# Shaping a nanobody against the copper chaperone CopZ

The starting design was a 124-residue nanobody, and modelling found no reliable way to seat it on its target, the copper chaperone CopZ from Bacteroidota. Every structure and every effect on binding described here was computed, not measured.

Target sequence: MKTIIEIQNLKCGGCEKTITDNLSKIAGVSDVVVDHETSTVNLEYVSEDSLRKVIEKLSKLGYPVTGEKNDIGKKATSYVSCMIGKITS

Starting nanobody: QVQLQESGGGLVQAGGSLRLSCATSTHLSSLEAVAWFRQAPGKEREFVAVLYIESGSTDYANSVKNRFTISRDNAKNTVYLQMNSLKPEDTAVYYCAAFQLVSRFGVRLLQTNWGQGTQVTVSS

Structure prediction before any mutation:
């Protein structure tokens, strides 16, 4: 199962490797890609527990997931377009 | 979790037509988009077409523009891919994918679910 997650505090490309390395260690998580331009993480996960651990790890690393108060519904078309691009690369 | 079932694949002569169906386990209005992808043997999976549910907007890969049309039937919770003027290079397994906004652990995220695929073979 693939997801795109909007995160906070992403400032530079060096942070992308830290996020990728730490998330890839989580059991049931694969294909982790960080997009600095949109402040998003794309990944594949196998269970709700794996997803929970991703969200907790991002908070611990200092890149907490953007909460439900944001306008993510208004950005859904652009996020779908982003995921399609990553699927086909 | 949304479940997807593709159908309508088969063997067809070059220049022929097929219509693929993607039946979803949920009302289409609960989805952000439904898309078609394809994968030929030994190749990477590639984008074919997308339908954005709320707006009705569509987009296509350049290789299928003006030959393929994505559409929907809300009453049947089904998205279609009409494939015309088929070429041997269209031979692939075709997958549909649904994109849904979900709430998990106090956050909203975009989730993708896949069907198992349907084979399309275009003979010369």
């Amino acid at each position: 199962m693939k997801t795109i997650i909007e995160i906070q505090n992403l400032k530079c490309g060096g942070c992308e490797k830290t996020i990728t390395d730490n998330l890839s260690k989580i059991a049931g998580v694969s294909d982790v890609v960080v997009d600095h331009e949109t402040s998003t993480v794309n990944l594949e996960y196998v269970s709700e527990d794996s997803l929970r651990k991703v969200i907790e790890k991002l908070s611990k690393l200092g890149y907490p997931v953007t909460g439900e108060k944001n306008d993510i519904g208004k950005k859904a078309t652009s996020y779908v377009s982003c995921m399609i691009g990553k699927i086909t690369s | 979790q949304v479940q997807l079932q593709e159908s309508g694949g088969g063997l067809v002569q070059a220049g022929g037509s097929l219509r693929l169906s993607c039946a979803t386990s949920t009302h289409l209005s609960s989805l952000e988009a439904v898309a078609w992808f394809r994968q030929a043997p030994g190749k990477e999976r590639e984008f074919v077409a997308v339908l954005y549910i709320e707006s009705g907007s569509t987009d296509y890969a350049n290789s299928v523009k003006n030959r393929f049309t994505i559409s929907r039937d809300n009453a049947k919770n089904t998205v279609y891919l009409q494939m015309n003027s088929l070429k041997p290079e269209d031979t692939a397994v075709y997958y549909c994918a649904a994109f849904q906004l979900v709430s998990r652990f106090g956050v909203r995220l975009l989730q993708t679910n896949w069907g198992q695929g349907t084979q399309v073979t275009v003979s010369s």

Residues are numbered sequentially along each chain, not by an antibody scheme. All replacements were in the nanobody, and each candidate was built on and compared with the current lead, initially the starting design.

## Candidate 1: Arg108Thr + Leu109Met

Two neighbours in CDR3, the nanobody's third binding loop, were replaced. Neither Arg108 nor Leu109 had dependable contacts. The pair was predicted to leave binding about the same. Removing a charge and making the adjacent hydrophobic side chain more flexible did not settle the nanobody's position.

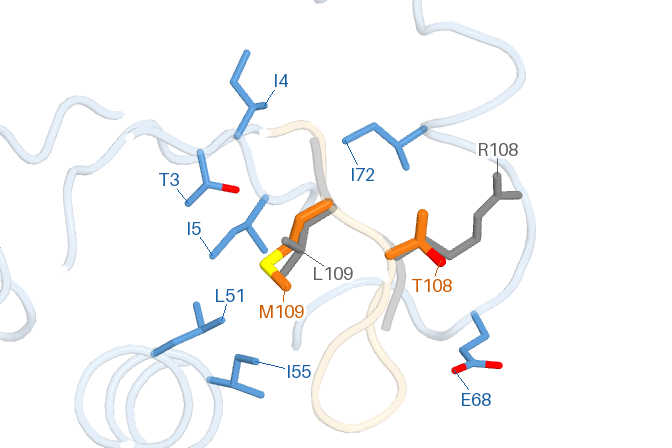
Arg108Thr + Leu109Met near target Ile5, Leu51 and Ile72, with old side chains gray, new ones orange and target residues blue. Here and below, any dashes link polar atoms that lie close in one sampled model; only those that persist from model to model count as bonds in the text.

## Candidate 2: Leu101Phe + Arg108Val

This candidate put an aromatic ring and a small branched side chain into CDR3, where Leu101 and Arg108 had no established partners. Predicted binding was essentially unchanged. The placement stayed uncertain, so these hydrophobic additions were apparently not enough to define an interface.

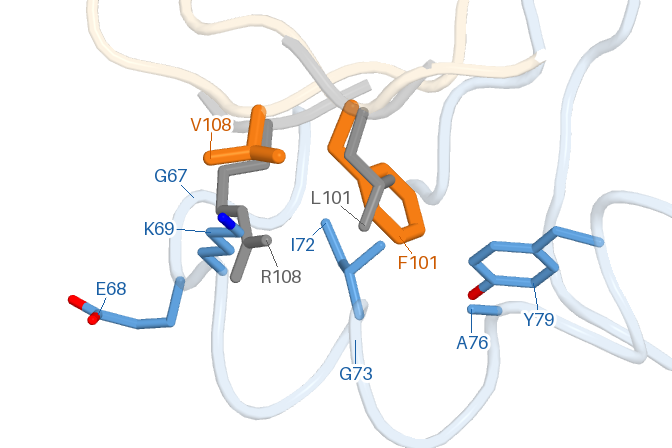
Leu101Phe + Arg108Val near target Lys69, Ile72 and Ala76.

## Candidate 3: Arg108Pro + Thr112Arg

Arg108 and Thr112, both in CDR3, likewise lacked defined contacts. Replacing them made no appreciable difference to predicted binding, and the starting design remained the current lead.

The model did, however, show an interface. Pro108 lay against the target's Gly67, Lys69 and Ile72. Arg112 formed a backbone hydrogen bond with target Lys2, touched Lys2 and Ile87, and made a salt bridge to Glu44. Plausible contacts alone did not amount to a gain.

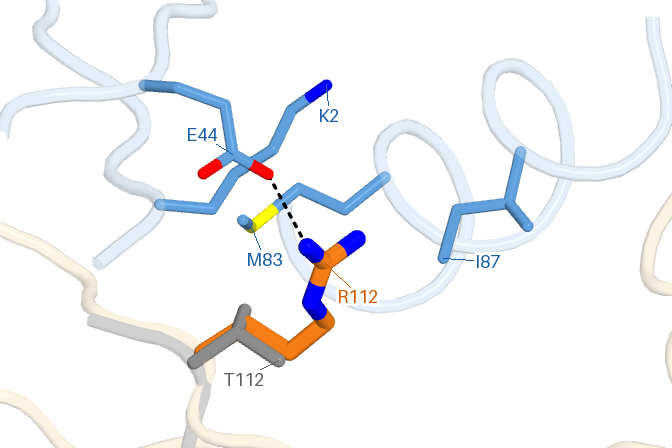
Thr112Arg with target Lys2, Glu44, Met83 and Ile87.

## Candidate 4: Leu109Arg + Gln111Glu

Opposite charges were introduced at Leu109 and Gln111, CDR3 residues with no reliable placement on the target. Binding was predicted to be neither stronger nor weaker. The orientation remained unresolved, so the result said little about either site's preferences.

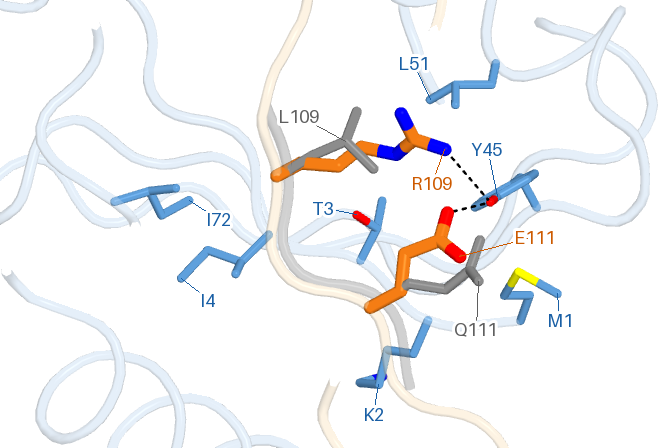
Leu109Arg + Gln111Glu near target Thr3, Tyr45 and Leu51.

## Candidate 5: Tyr52Asn + Arg108Ile

Tyr52 in CDR2 became a smaller polar residue, and Arg108 in CDR3 a branched hydrophobic one. Neither had known partners. Together the replacements were predicted to strengthen binding, and this became the current lead.

Asn52 hydrogen-bonded to the target's helical Thr77, while Ile108 rested on target Lys69 and Ile72. An amide suits a hydroxyl partner, and isoleucine suits both another isoleucine and the hydrocarbon stem of a lysine. Either replacement, or both, could have been responsible.

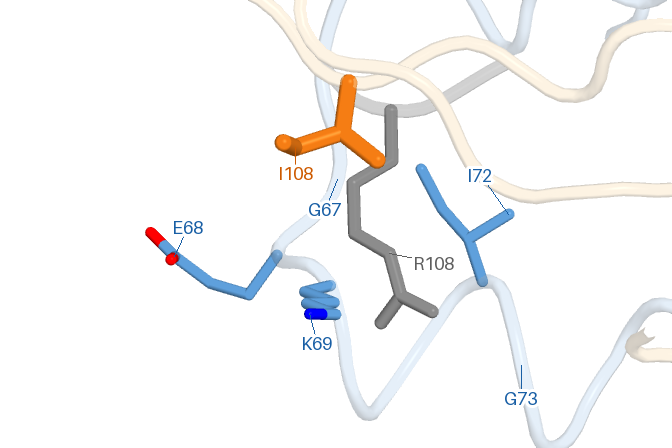
Arg108Ile with target Gly67, Lys69 and Ile72.

## Candidate 6: Leu109Ser

In the current lead, Leu109 of CDR3 sat against the target's strand residue Ile5 and helix residue Leu51. Serine was predicted to weaken binding sharply. The nanobody no longer had a dependable position, which suggested that a small hydroxyl side chain could not stand in for a hydrophobic anchor.

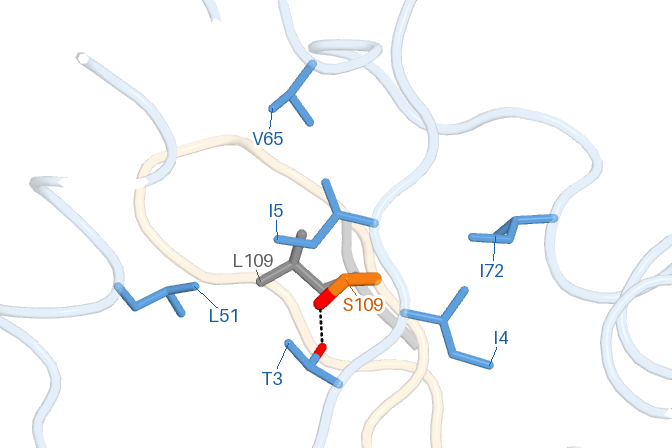
Leu109Ser near target Thr3, Ile5 and Leu51.

## Candidate 7: Phe99Arg + Leu110Tyr

Phe99 in CDR3 contacted the target's Ile4, Val80 and Met83. Leu110 touched target Ile4 and Ala76, and its backbone hydrogen-bonded to Thr3 and to the backbone of Ile4. The pair was predicted to weaken binding greatly, and the placement again became uncertain. A charge on a nonpolar patch or extra bulk beside the strand might each explain this.

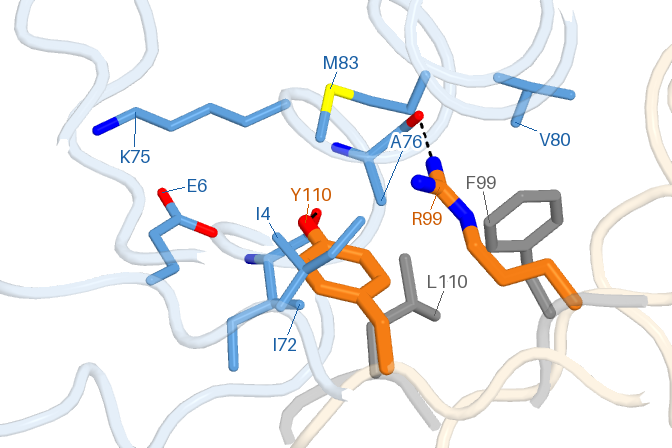
Phe99Arg + Leu110Tyr near target Ile4, Ala76, Val80 and Met83.

## Candidate 8: Thr112Tyr

Thr112 in CDR3 touched only the target's Lys2, with which it shared a backbone hydrogen bond. Tyrosine was predicted to strengthen binding substantially and was carried forward in the current lead.

Tyr112 kept those interactions, extended across target Thr3, Ile4, Asn42 and Met83, and hydrogen-bonded to Asn42. The nanobody's Trp114 also reached target Met83, although its Phe99 left Ile4 and its Gln1 and Gln111 left Met1. The ring probably covered surface that threonine could not reach, while presenting a hydroxyl to a polar partner.

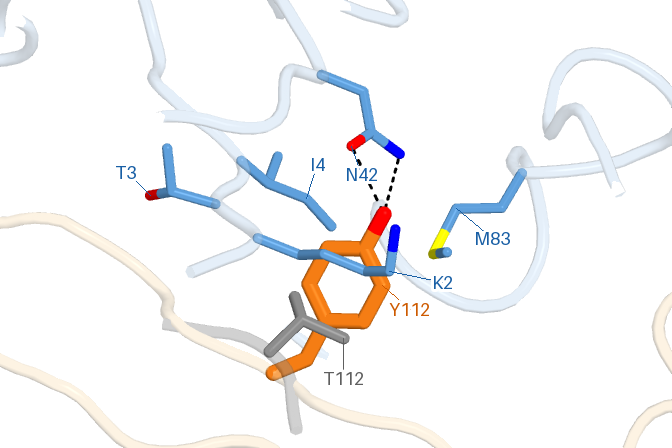
Thr112Tyr with target Lys2, Thr3, Ile4, Asn42 and Met83.

## Candidate 9: Asp59Thr + Phe99Asp

Asp59 in CDR2 only grazed the target's Thr77 and Ser81, whereas Phe99 lay on Val80 and Met83. Predicted binding weakened with this pair.

Thr59 found no lasting partner, and Asp99 touched target Ala76 instead. The nanobody's framework residues Phe37 and Phe47 lost contact with Val80, and Phe37 with Met83 too, despite small gains elsewhere. A carboxylate probably disrupted this hydrophobic cluster, though its effect was not isolated.

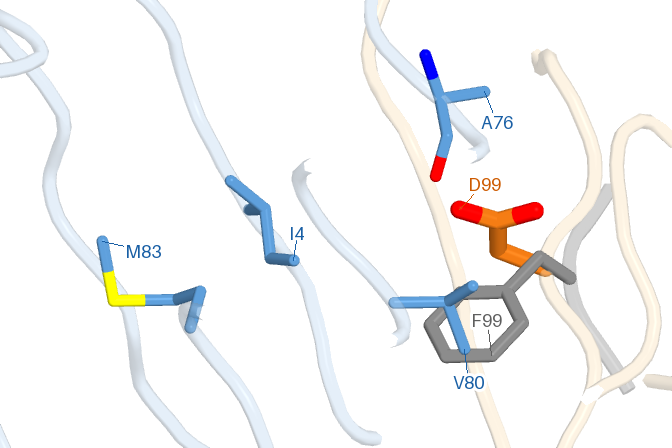
Phe99Asp near target Ala76, Val80 and Met83.

## Candidate 10: Arg104Val

Arg104 in CDR3 formed a salt bridge with the target's Glu48 and leaned on Leu51 in the same helix. Valine was predicted to weaken binding. It still touched Leu51, but the salt bridge disappeared and the nanobody's Phe105 lost target Ile55. A long, charged side chain seemed to fit this helix better than a short, nonpolar one.

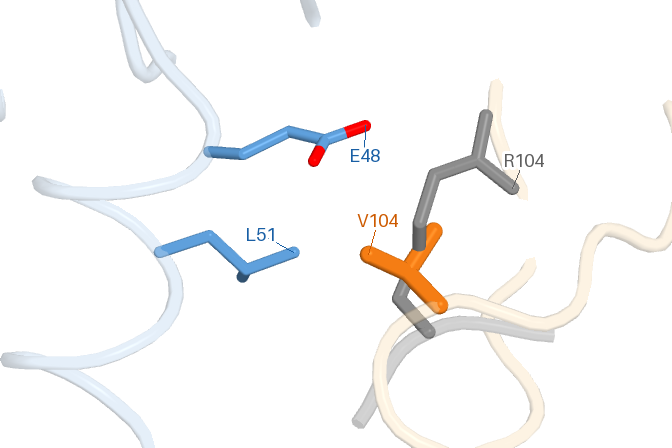
Arg104Val with target Glu48 and Leu51.

## Candidate 11: Arg104Lys + Phe105Arg

Arg104, the partner of target Glu48 and Leu51, was replaced along with Phe105, which covered target Glu48, Leu51, Arg52 and Ile55. The combination lowered predicted binding strength.

Lys104 kept the salt bridge and added a hydrogen bond to target Tyr45. Arg105 still lay on the helix but brought a positive charge close to target Arg52. Repulsion there was a likely cost, although the nanobody's Leu110 also lost its hydrogen bond to target Thr3.

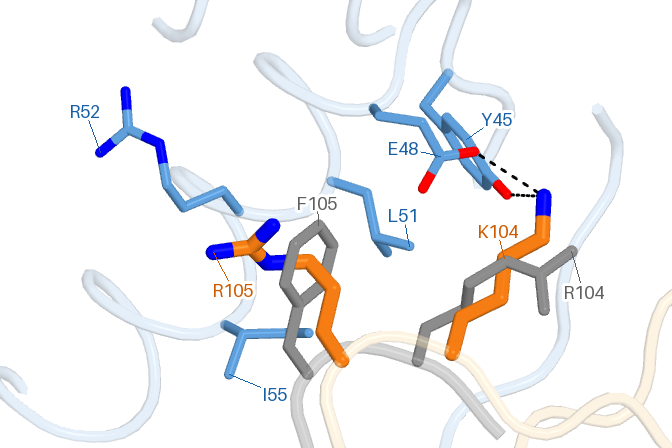
Arg104Lys + Phe105Arg with target Tyr45, Glu48, Leu51, Arg52 and Ile55.

## Candidate 12: Phe99Leu + Ile108Val

Two hydrophobic CDR3 residues were made smaller: Phe99, on the target's Val80 and Met83, and Ile108, on its Lys69 and Ile72. The prediction was for much weaker binding. Both new residues kept the same partners, and other parts of the nanobody even gained some, so the contacts did not explain the loss. Less complete filling of either site was one possibility.

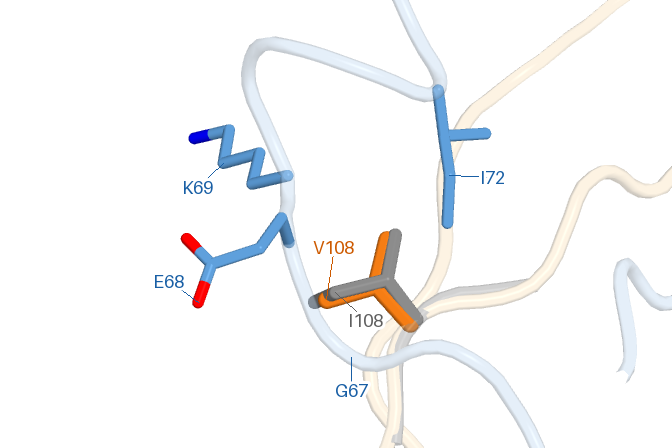
Ile108Val with target Lys69 and Ile72.

## Candidate 13: Leu109Ile

Leu109, against the target's Ile5 and Leu51, was exchanged for its isomer. Predicted binding held about steady, and the current lead kept leucine. Ile109 met the same partners, suggesting that hydrophobic bulk mattered more here than the exact branching.

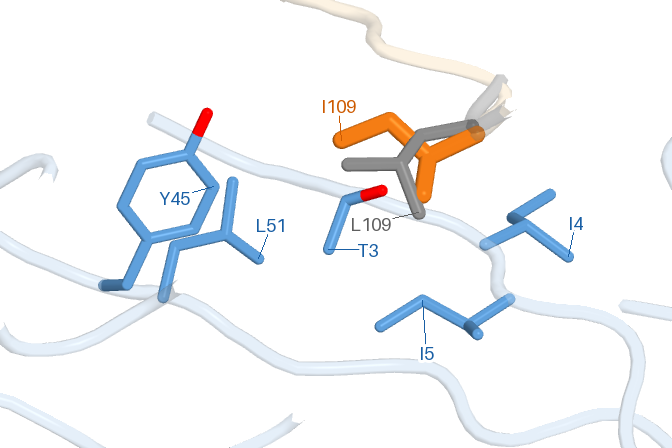
Leu109Ile with target Ile5 and Leu51.

## Candidate 14: Ile108Arg + Leu110Phe

Ile108, on the target's Lys69 and Ile72, reverted to arginine, and Leu110, on target Ile4 and Ala76, became aromatic. These replacements were predicted to weaken binding severely.

Arg108 abandoned both partners for target Glu68, without forming a salt bridge. Phe110 kept its backbone hydrogen bonds and additionally reached target Ile72 and Tyr79, but the nanobody's Phe37, Phe99 and Tyr112 all lost target Met83. The larger ring may have displaced the helical segment, or the loss of isoleucine may have loosened the fit.

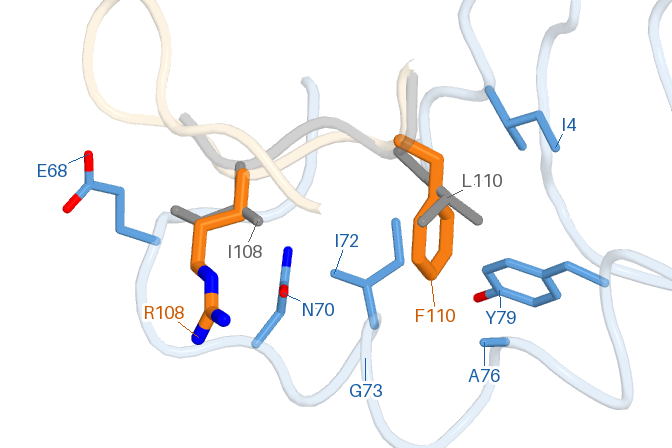
Ile108Arg + Leu110Phe with target Ile4, Glu68, Ile72, Ala76 and Tyr79.

## Candidate 15: Ser57Asn + Leu109Asn

Ser57 in CDR2 just brushed the target's Thr77, and Leu109 contacted Ile5 and Leu51. Asparagine at both positions produced a large drop in predicted binding. Asn57 made no persistent contact, and Asn109 traded the hydrophobic packing for a hydrogen bond to target Thr3. Given the earlier serine result, polarity at 109 was the likelier cause.

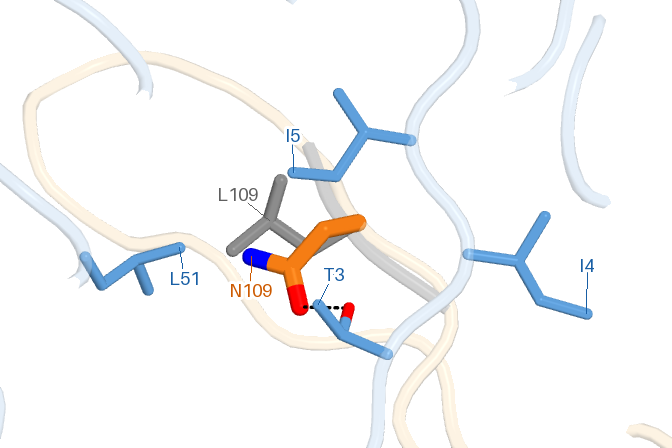
Leu109Asn near target Thr3, Ile5 and Leu51.

## Candidate 16: Glu32Gln + Phe105Leu

Glu32 in CDR1 touched the target's Gly73, and Phe105 spanned target Glu48, Leu51, Arg52 and Ile55. This candidate was predicted to strengthen binding and took over as the current lead.

Gln32 hydrogen-bonded to the backbone of Gly73, plausibly because its amide can donate a hydrogen bond where a carboxylate cannot. Leu105 retained all the phenylalanine's partners. In CDR2, Asn52 and Ser57 hydrogen-bonded to target Thr77, and Asp59 to target Ser81. Arg104 lost its salt bridge and Leu110 its bond to target Thr3, so neither interaction appeared indispensable. The gain could not be assigned to one replacement.

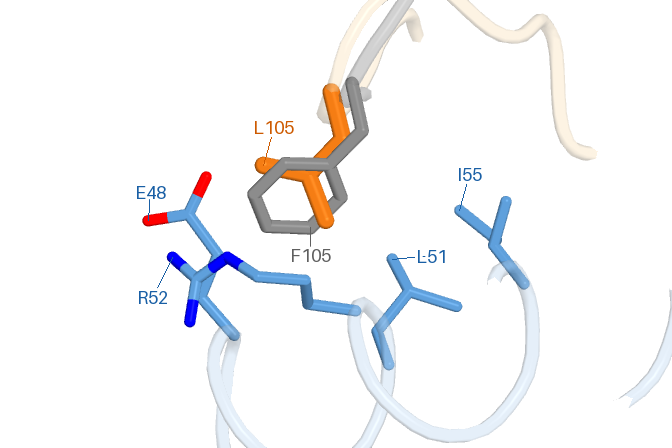
Phe105Leu with target Glu48, Leu51, Arg52 and Ile55.

## Candidate 17: Tyr112Met

Tyr112 covered the target's Lys2, Thr3, Ile4, Asn42 and Met83, hydrogen-bonding to Asn42 and the Lys2 backbone. With methionine, binding was predicted to be far weaker. Met112 kept the backbone bond but touched only Lys2 and Met83, and the nanobody's Trp114 lost Lys2. A flexible hydrophobic chain apparently could not replace a flat ring and its hydroxyl.

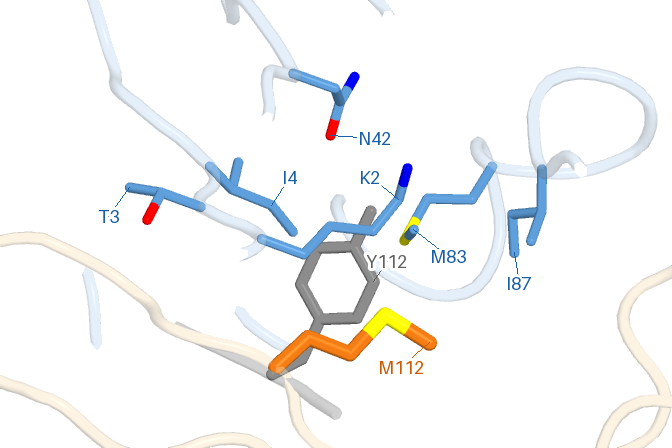
Tyr112Met near target Lys2, Ile4, Asn42 and Met83.

## Candidate 18: Val50Ile + Tyr112Trp

Val50 in CDR2, which touched the target's Thr77 and Val80, was enlarged together with Tyr112, whose partners included target Asn42 and Met83. The pair was predicted to weaken binding markedly.

Ile50 kept the same partners. Trp112 stayed on the target's first strand but exchanged Asn42 and Met83 for Ile84 and Ile87. The nanobody's Ser57 and Asp59 lost their hydrogen bonds, and its Phe37 lost Met83. Extra bulk at either position may have shifted the target's helix.

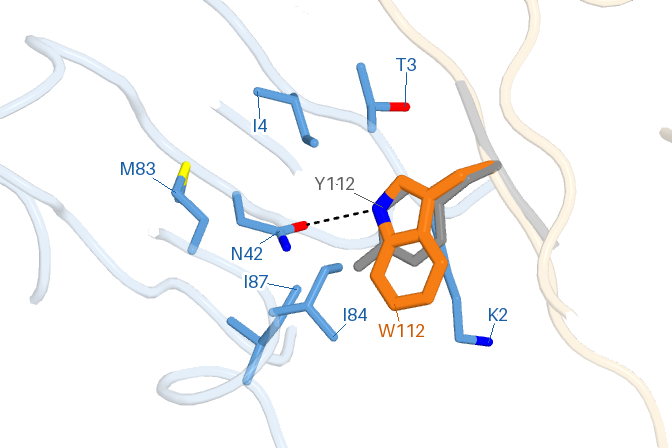
Tyr112Trp near target Lys2, Ile4, Asn42, Ile84 and Ile87.

## Candidate 19: Gln32Thr + Leu101Gln

Gln32 touched the target's Gly73 and hydrogen-bonded to its backbone, while Leu101 lay on target Lys69 and Ile72. Weaker binding was predicted for this pair.

Thr32 still touched Gly73 but lost the hydrogen bond. Gln101 bonded to that backbone instead and kept Ile72, but left Lys69, and the nanobody's Val107 lost target Ile55. Relocating the hydrogen bond apparently did not make up for the lost packing.

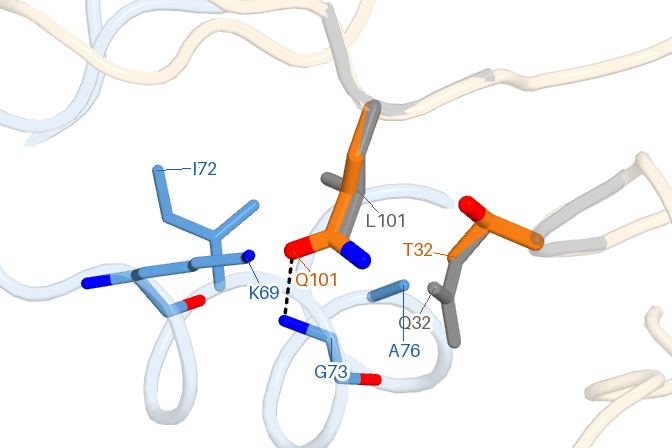
Gln32Thr + Leu101Gln with target Lys69, Ile72 and Gly73.

## The final design

The best design was candidate 16, which carried Glu32Gln + Tyr52Asn + Phe105Leu + Arg108Ile + Thr112Tyr. It was predicted to bind far more strongly than the starting design, with a confidently modelled interface.

Final nanobody: QVQLQESGGGLVQAGGSLRLSCATSTHLSSLQAVAWFRQAPGKEREFVAVLNIESGSTDYANSVKNRFTISRDNAKNTVYLQMNSLKPEDTAVYYCAAFQLVSRLGVILLQYNWGQGTQVTVSS

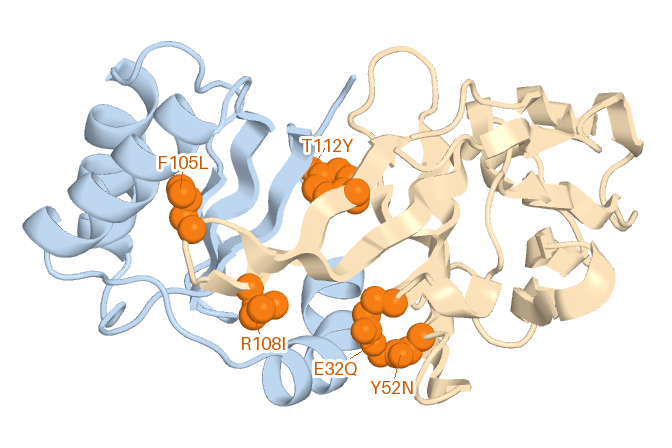
The whole final complex, with CopZ pale blue, the nanobody pale orange and side chains that differ from the start as orange spheres.

## What CopZ wants from a binder

The predictions favored a CDR3 that paired with the target's first strand, through the backbones of Leu110 and Tyr112, and laid hydrophobic side chains on the nearby helices. The clearest single-position evidence supported tyrosine at 112, reaching target Asn42 and Met83, and leucine or isoleucine at 109, against target Ile5 and Leu51. Arginine was preferred to valine at 104, even though the final model lacked its salt bridge.

Other preferences came from paired replacements and were less certain. They pointed to Phe99 on target Val80 and Met83, alongside framework Phe37 and Phe47; Leu101 and Ile108 on target Lys69 and Ile72; Leu105 on target Leu51 and Ile55; and Leu110 on target Ile4 and Ala76. Polar side chains suited the target's helix from Gly73 to Ser81, where the nanobody's Gln32, Asn52, Ser57 and Asp59 supplied hydrogen bonds.

The predictions disfavored small polar residues at 109 and methionine at 112. With less certainty, they also argued against charge at 99, arginine at 105 beside target Arg52, aromatic rings at 110, tryptophan at 112, and shrinking 99 and 108 together. Overall, they favored side chains closely matched to each site in size and polarity over those that merely touched more of the target.